# Mutating a nanobody against a LytR/AlgR family regulator

A tyrosine sits beside an asparagine in a loop of the target, a LytR/AlgR family response regulator transcription factor from Jiulongibacter sediminis. These two residues, with nearby strands and loops, form the site a nanobody faces here. Every structure and binding outcome below is a computed prediction, with no affinity measurement behind it.

Target sequence: MTTKSKNTLRFMKGKSEHRVKKEDIIRLEGKVNYTLVYTKNQSFLSSKTLKEYQYELNSSDFIRTHKSHIINRIHVISTDFQKGQGQVELRTGDKVDVSRRRLREVKRLLSPHRLTL

Starting nanobody: QVQLQESGGGLVQPGGSLRLSCAASGLDLDDALVSWYRQAPGKERELVATTIGFDEYTQYADSVKGRFTISRDNAKNTVSLQMNSLKPEDTAVYYCNLLQFPGNKLYEYWGQGTQVTVSS

The two are predicted to dock like this:
Amino acid sequence: MTTKSKNTLRFMKGKSEHRVKKEDIIRLEGKVNYTLVYTKNQSFLSSKTLKEYQYELNSSDFIRTHKSHIINRIHVISTDFQKGQGQVELRTGDKVDVSRRRLREVKRLLSPHRLTL
Amino acid sequence: QVQLQESGGGLVQPGGSLRLSCAASGLDLDDALVSWYRQAPGKERELVATTIGFDEYTQYADSVKGRFTISRDNAKNTVSLQMNSLKPEDTAVYYCNLLQFPGNKLYEYWGQGTQVTVSS
Repeated sequence: MTTKSKNTLRFMKGKSEHRVKKEDIIRLEGKVNYTLVYTKNQSFLSSKTLKEYQYELNSSDFIRTHKSHIINRIHVISTDFQKGQGQVELRTGDKVDVSRRRLREVKRLLSPHRLTL
Repeated sequence: QVQLQESGGGLVQPGGSLRLSCAASGLDLDDALVSWYRQAPGKERELVATTIGFDEYTQYADSVKGRFTISRDNAKNTVSLQMNSLKPEDTAVYYCNLLQFPGNKLYEYWGQGTQVTVSS
């Protein structure tokens, strides 16, 4: 299932349309009126909110770690869950914060027995 | 050199209309996410409306939905905000904001602002 698959999202950069597999999306970072979408090849600016993306992605691989962050767990290389603080490191070297309210759930979702290769 | 110039502000009675314009020079609006923000005295700057260049997506603050319309004219390299049914609460300096993400670096530009005053 590759054409019009639920496994891809459409992004625009300039006048060019880019279709990106969900597995190639590394993380999303939300602002008040736009979202930055980081992928393996290039990054995109979108007018959709993180909430809209959470619904559109519709996948347990995408974990909301913060009001401003969604990560794709298949690109996680390490985690650091200290008392009162949490960070997730992605294959790009980026470190993404985990909010205090979400720390317990993110720890559960990123435990070694729940990660897939 | 990138410049954003807002125009179209002024004094208007409640219920009136104004059309704001944001003209860009030094860059092409086709690739940009363009927003209107406003700031009333003593308040923080707030988002009013957003549009993205090549995509028809638009967003509006709840307080202006149904009254304001953001639109773009690519031939003139401008983005406009049509403001209808204006209220005293719409009084503010309105700013054009432009974001571009040409590679993996985000660029942000602001205009100087245009005053809108809604008063009887």

Numbering is sequential along each chain. All mutations are in the nanobody, and each mutant is made from, and compared with, the best design so far.

## Mutant 1

Problem: Does L33->I + L106->V improve predicted recognition of the target?

Solution: No, it worsens. L33 in CDR1 and L106 in CDR3 both rest on target Y34, and L33 also meets target L45. The replacements branch nearer the backbone and may fit less well, but the mutant has no reliable pose to show this.

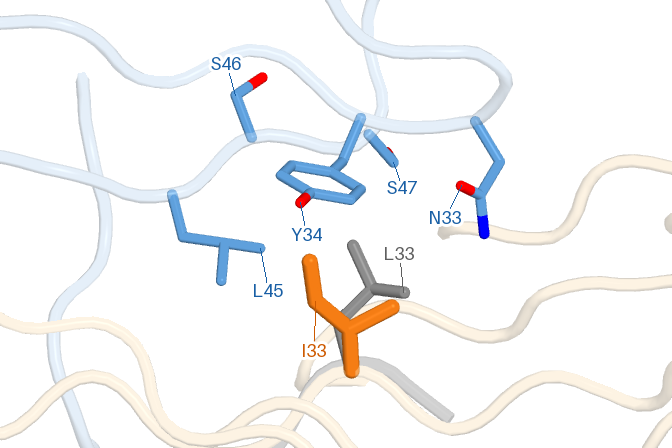
L33->I overlaid on the earlier pose near target Y34 and L45, with the old side chain gray, the new one orange and target residues blue. Each close-up shows one of several predicted models, with close polar atoms joined by dashes; the text counts only contacts that most of the models share.

## Mutant 2

Problem: Is predicted binding preserved, improved or reduced following L33->D + F54->N?

Solution: Reduced. Besides L33, this replaces F54 in CDR2, which lies against target M12 and G14. The new pose is uncertain, but polar groups plausibly suit these largely nonpolar contacts poorly.

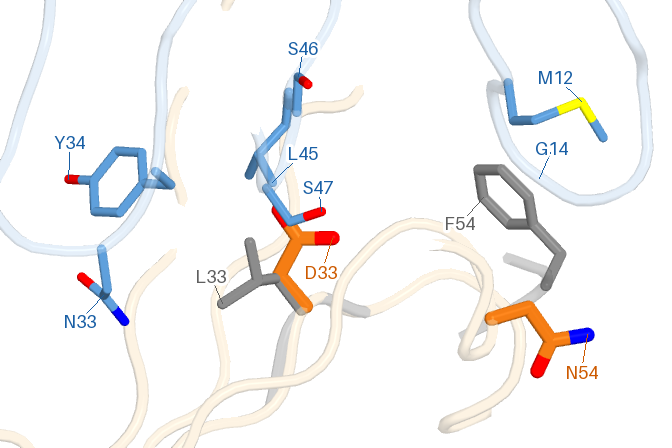
L33->D + F54->N overlaid on the earlier pose, with target M12, G14, Y34 and L45.

## Mutant 3

Problem: Is the F54->H + N104->L mutant predicted to bind worse than the best design so far?

Solution: No, it is about equivalent. Histidine keeps a ring at position 54, and N104 in CDR3 only grazes target S43 to begin with. The new contacts cannot be placed with confidence, and neither mutation is kept.

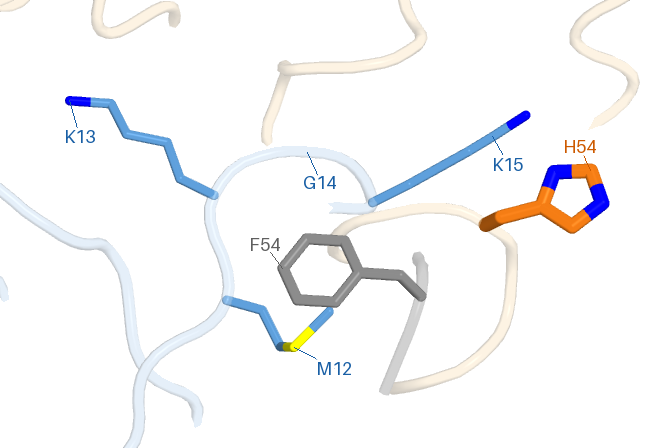
F54->H with target M12, K13, G14 and K15.

## Mutant 4

Problem: Does L33->I + F101->W improve modelled recognition?

Solution: No, it worsens. F101 in CDR3 covers target L36, S43, F44 and L45, while its backbone hydrogen-bonds to target K13. Tryptophan may be too bulky, but the pose is unresolved and L33->I could equally be responsible.

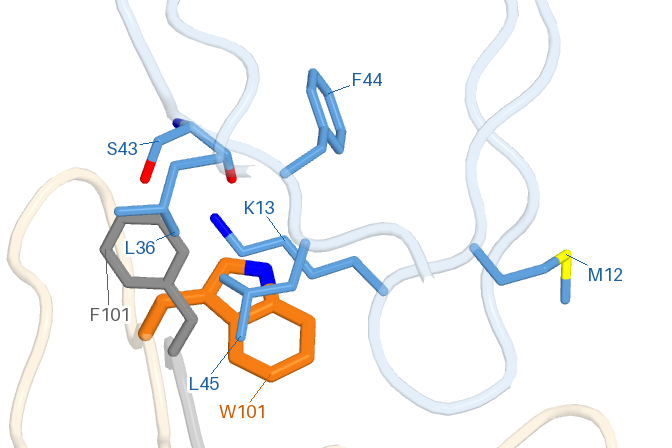
F101->W with target L36, S43, F44 and L45.

## Mutant 5

Problem: Is computed binding preserved, improved or reduced following Y57->F?

Solution: Preserved. Y57 in CDR2 leans on target S47 and K48. Its hydroxyl seems dispensable, although the mutant's pose is uncertain. Tyrosine stays.

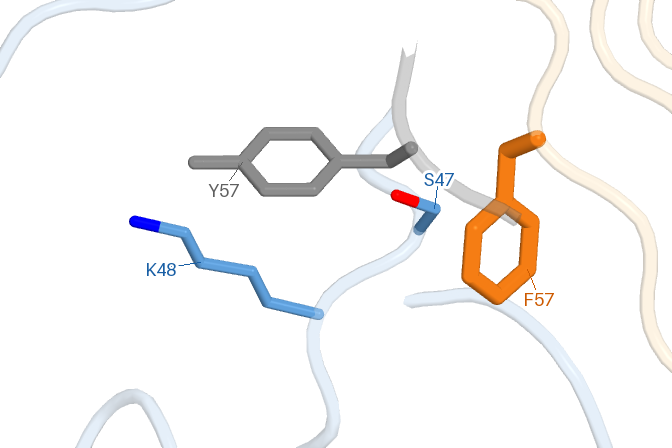
Y57->F with target S47 and K48.

## Mutant 6

Problem: Is the D31->T mutant expected to bind worse?

Solution: No, about equally. D31 in CDR1 sits against target G14, which threonine only brushes. Gains elsewhere, such as L106 reaching target L36, may offset losses such as G103's hydrogen bond to target K13. Aspartate stays.

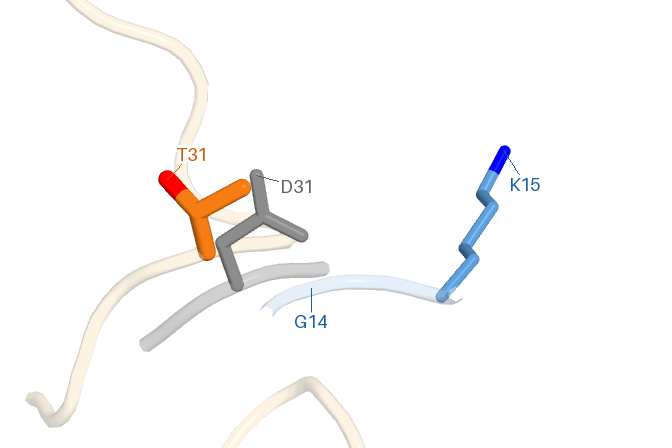
D31->T with target G14 and K15.

## Mutant 7

Problem: Does I52->F + F101->L improve predicted recognition?

Solution: Yes, greatly. I52 in CDR2 hardly reaches the target, whereas phenylalanine lies across target L45, S46 and S47, probably filling spare room. L101 gives up target L36 but keeps S43, F44, L45 and the backbone bond to K13. The nanobody's D31 also gains a hydrogen bond to the backbone of target G14. Neither mutation can be credited alone, and both enter the new best design so far.

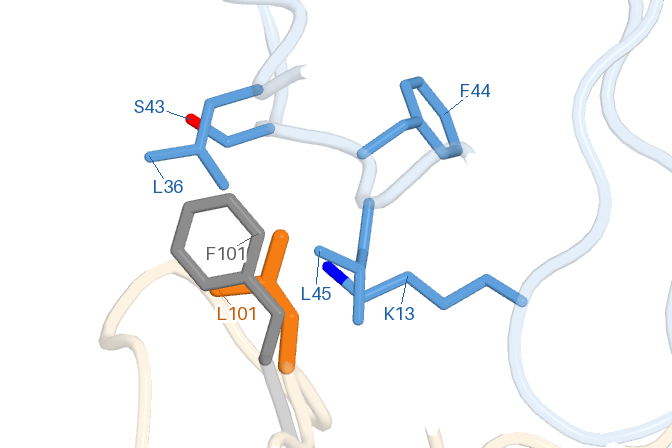
F101->L with target K13, L36, S43, F44 and L45.

## Mutant 8

Problem: Is modelled binding preserved, improved or reduced following T50->L + L101->D?

Solution: Sharply reduced. T50 in CDR2 hydrogen-bonds to target N33, which a leucine side chain cannot do, and aspartate brings charge to the hydrophobic contact with target F44 and L45. Either could explain the drop, and no dependable pose emerges.

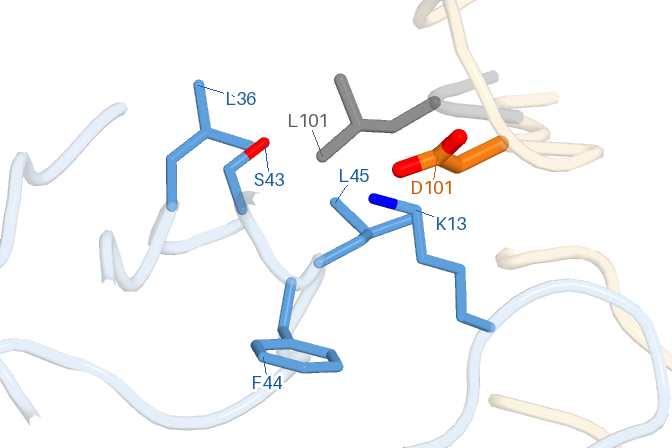
L101->D with target S43, F44 and L45.

## Mutant 9

Problem: Is the F54->V + P102->Y mutant predicted to bind worse?

Solution: No, it is roughly level. Valine still meets target M12, suggesting that this contact needs no ring. P102 in CDR3 skims target K13, and tyrosine finds no lasting partner. Neither is kept.

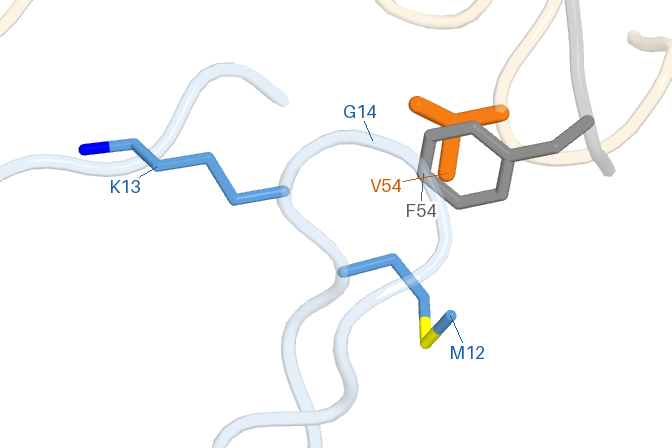
F54->V with target M12, K13 and G14.

## Mutant 10

Problem: Does L33->Y + F52->D improve computed recognition?

Solution: No, it worsens greatly. Tyrosine may crowd target Y34, where leucine fits, and aspartate removes the ring lying on target L45, S46 and S47. With no trustworthy pose, both explanations remain inferences.

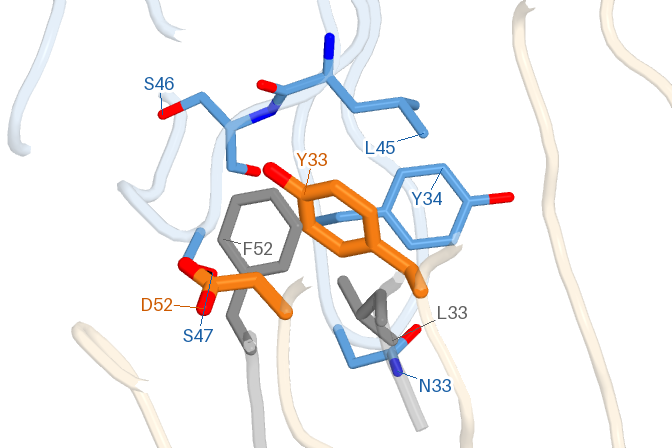
L33->Y + F52->D with target Y34, L45, S46 and S47.

## Mutant 11

Problem: Is predicted binding preserved, improved or reduced following L106->D?

Solution: Strongly reduced. Here a single mutation is responsible. Leucine rests on target Y34, and a carboxylate there would probably shed water without finding a compensating partner. The mutant's own pose is unclear.

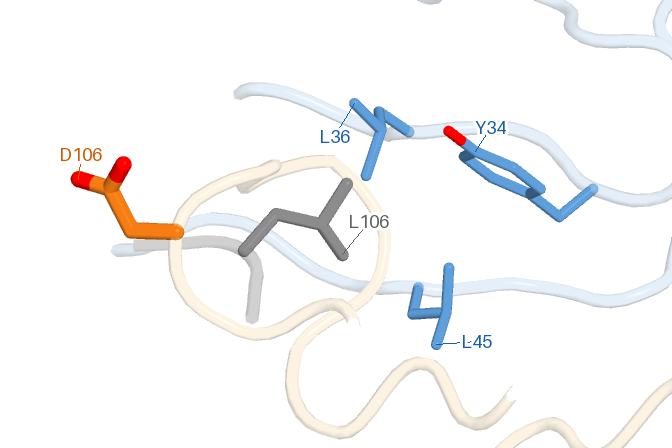
L106->D overlaid on the earlier pose, with target Y34, L36 and L45.

## Mutant 12

Problem: Is the D55->G mutant expected to bind worse?

Solution: No, it is comparable. D55 in CDR2 hydrogen-bonds to target S47, while glycine makes no persistent contact, so that bond appears to add little. Aspartate stays.

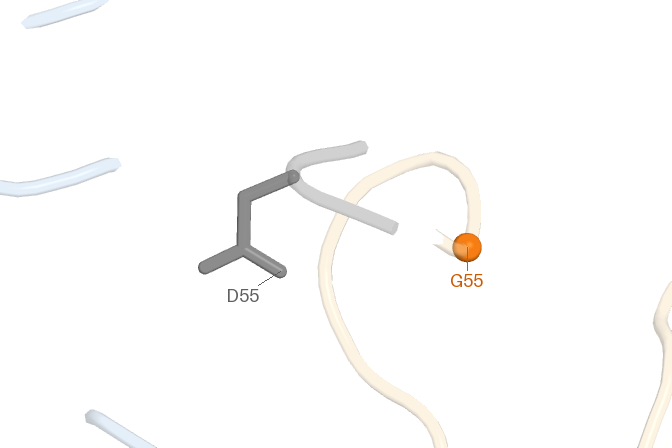
D55->G with the old nanobody overlaid on the new pose, and no target residue near enough to draw.

## Mutant 13

Problem: Does L99->M + G103->K improve modelled recognition?

Solution: No, it worsens. In CDR3, methionine keeps leucine's contact with target Y34, but lysine loses glycine's backbone hydrogen bond to target K13. Glycine may allow a loop shape that lysine disfavors, though the two mutations are not separated.

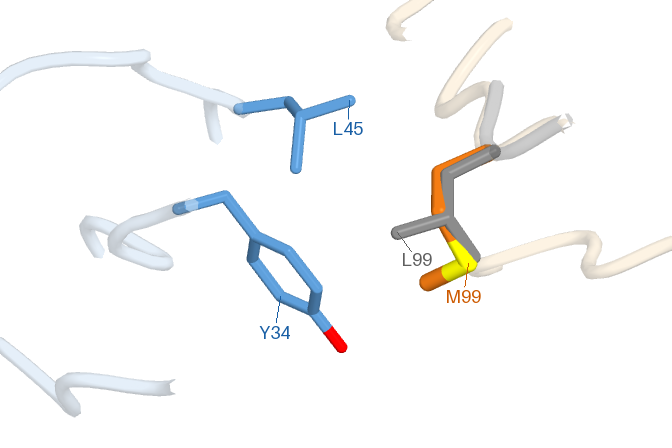
L99->M with target Y34 and L45.

## Mutant 14

Problem: Is computed binding preserved, improved or reduced following N104->D?

Solution: Improved. By now N104 hydrogen-bonds to the backbone of target S43. Aspartate keeps that bond and adds one to the serine's side chain, probably because a carboxylate is a strong acceptor. Although L101 loses its backbone bond to target K13, this becomes the best design so far.

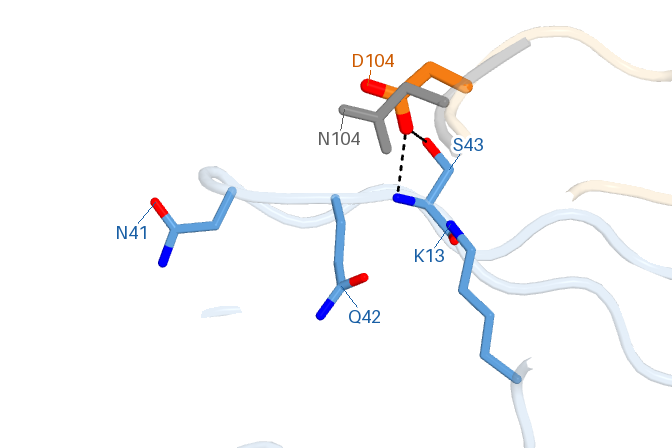
N104->D with target K13, N41, Q42 and S43.

## Mutant 15

Problem: Is the D55->K + L106->D mutant predicted to bind worse?

Solution: Yes, far worse, and its pose is undetermined. D55 has no stable contact in the current design, whereas L106 touches target Y34 and L45. Given mutant 11, L106->D is the likelier cause.

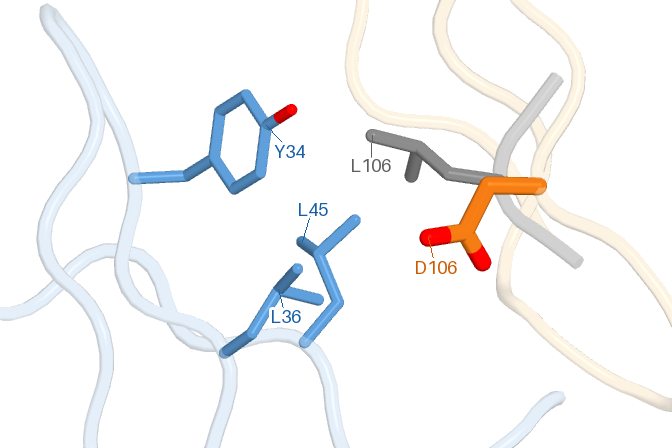
L106->D with target Y34, L36 and L45.

## Mutant 16

Problem: Does L33->V + Y57->R improve predicted recognition?

Solution: Yes, it does. Valine lets go of target S47 but retains Y34 and L45. Arginine keeps target S47, leaves K48 and turns tyrosine's packing against E52, in a target helix, into a salt bridge. Elsewhere, T50 regains its hydrogen bond to target N33 as Y37 loses one, and L106 slips off target Y34. The charge pairing is a plausible cause, but neither mutation is tested alone. Both are kept.

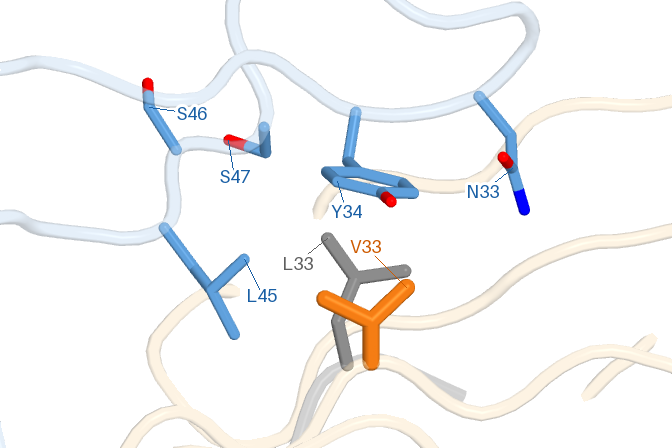
L33->V with target Y34, L45 and S47.

## What does this target want from a binder?

The best design overall is mutant 16, carrying L33->V + I52->F + Y57->R + F101->L + N104->D. It is predicted to bind far better than the start, with a confidently modelled interface.

Final nanobody: QVQLQESGGGLVQPGGSLRLSCAASGLDLDDAVVSWYRQAPGKERELVATTFGFDERTQYADSVKGRFTISRDNAKNTVSLQMNSLKPEDTAVYYCNLLQLPGDKLYEYWGQGTQVTVSS

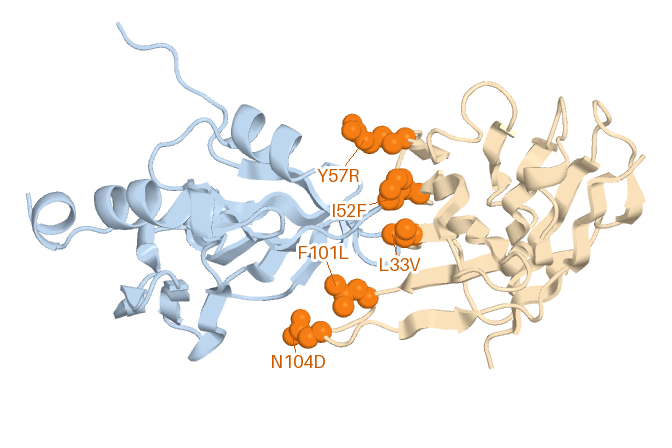
The final complex, with the target pale blue, the nanobody pale orange and side chains that differ from the start as orange spheres.

The predictions favor a hydrophobic center, with modest aliphatic side chains at nanobody positions 33, 99, 101 and 106 covering target Y34, L45 and F44, and phenylalanine at 52 against target S47.

Around it they favor matched polar partners. The nanobody's S35, T50 and Q59 hydrogen-bond to target N33, and the backbones of L101 and G103 to target K13. D104 engages target S43, R57 pairs with target E52, and D28 and D30 pair with target K15. Nanobody positions 31, 54, 55 and 102 appear tolerant of the substitutions tried.

The clearest thing to avoid is aspartate at 106. Aspartate at 33, 52 or 101, large rings at 33 or 101, leucine at 50 and lysine at 103 also accompany weaker predicted binding, though only in paired mutations.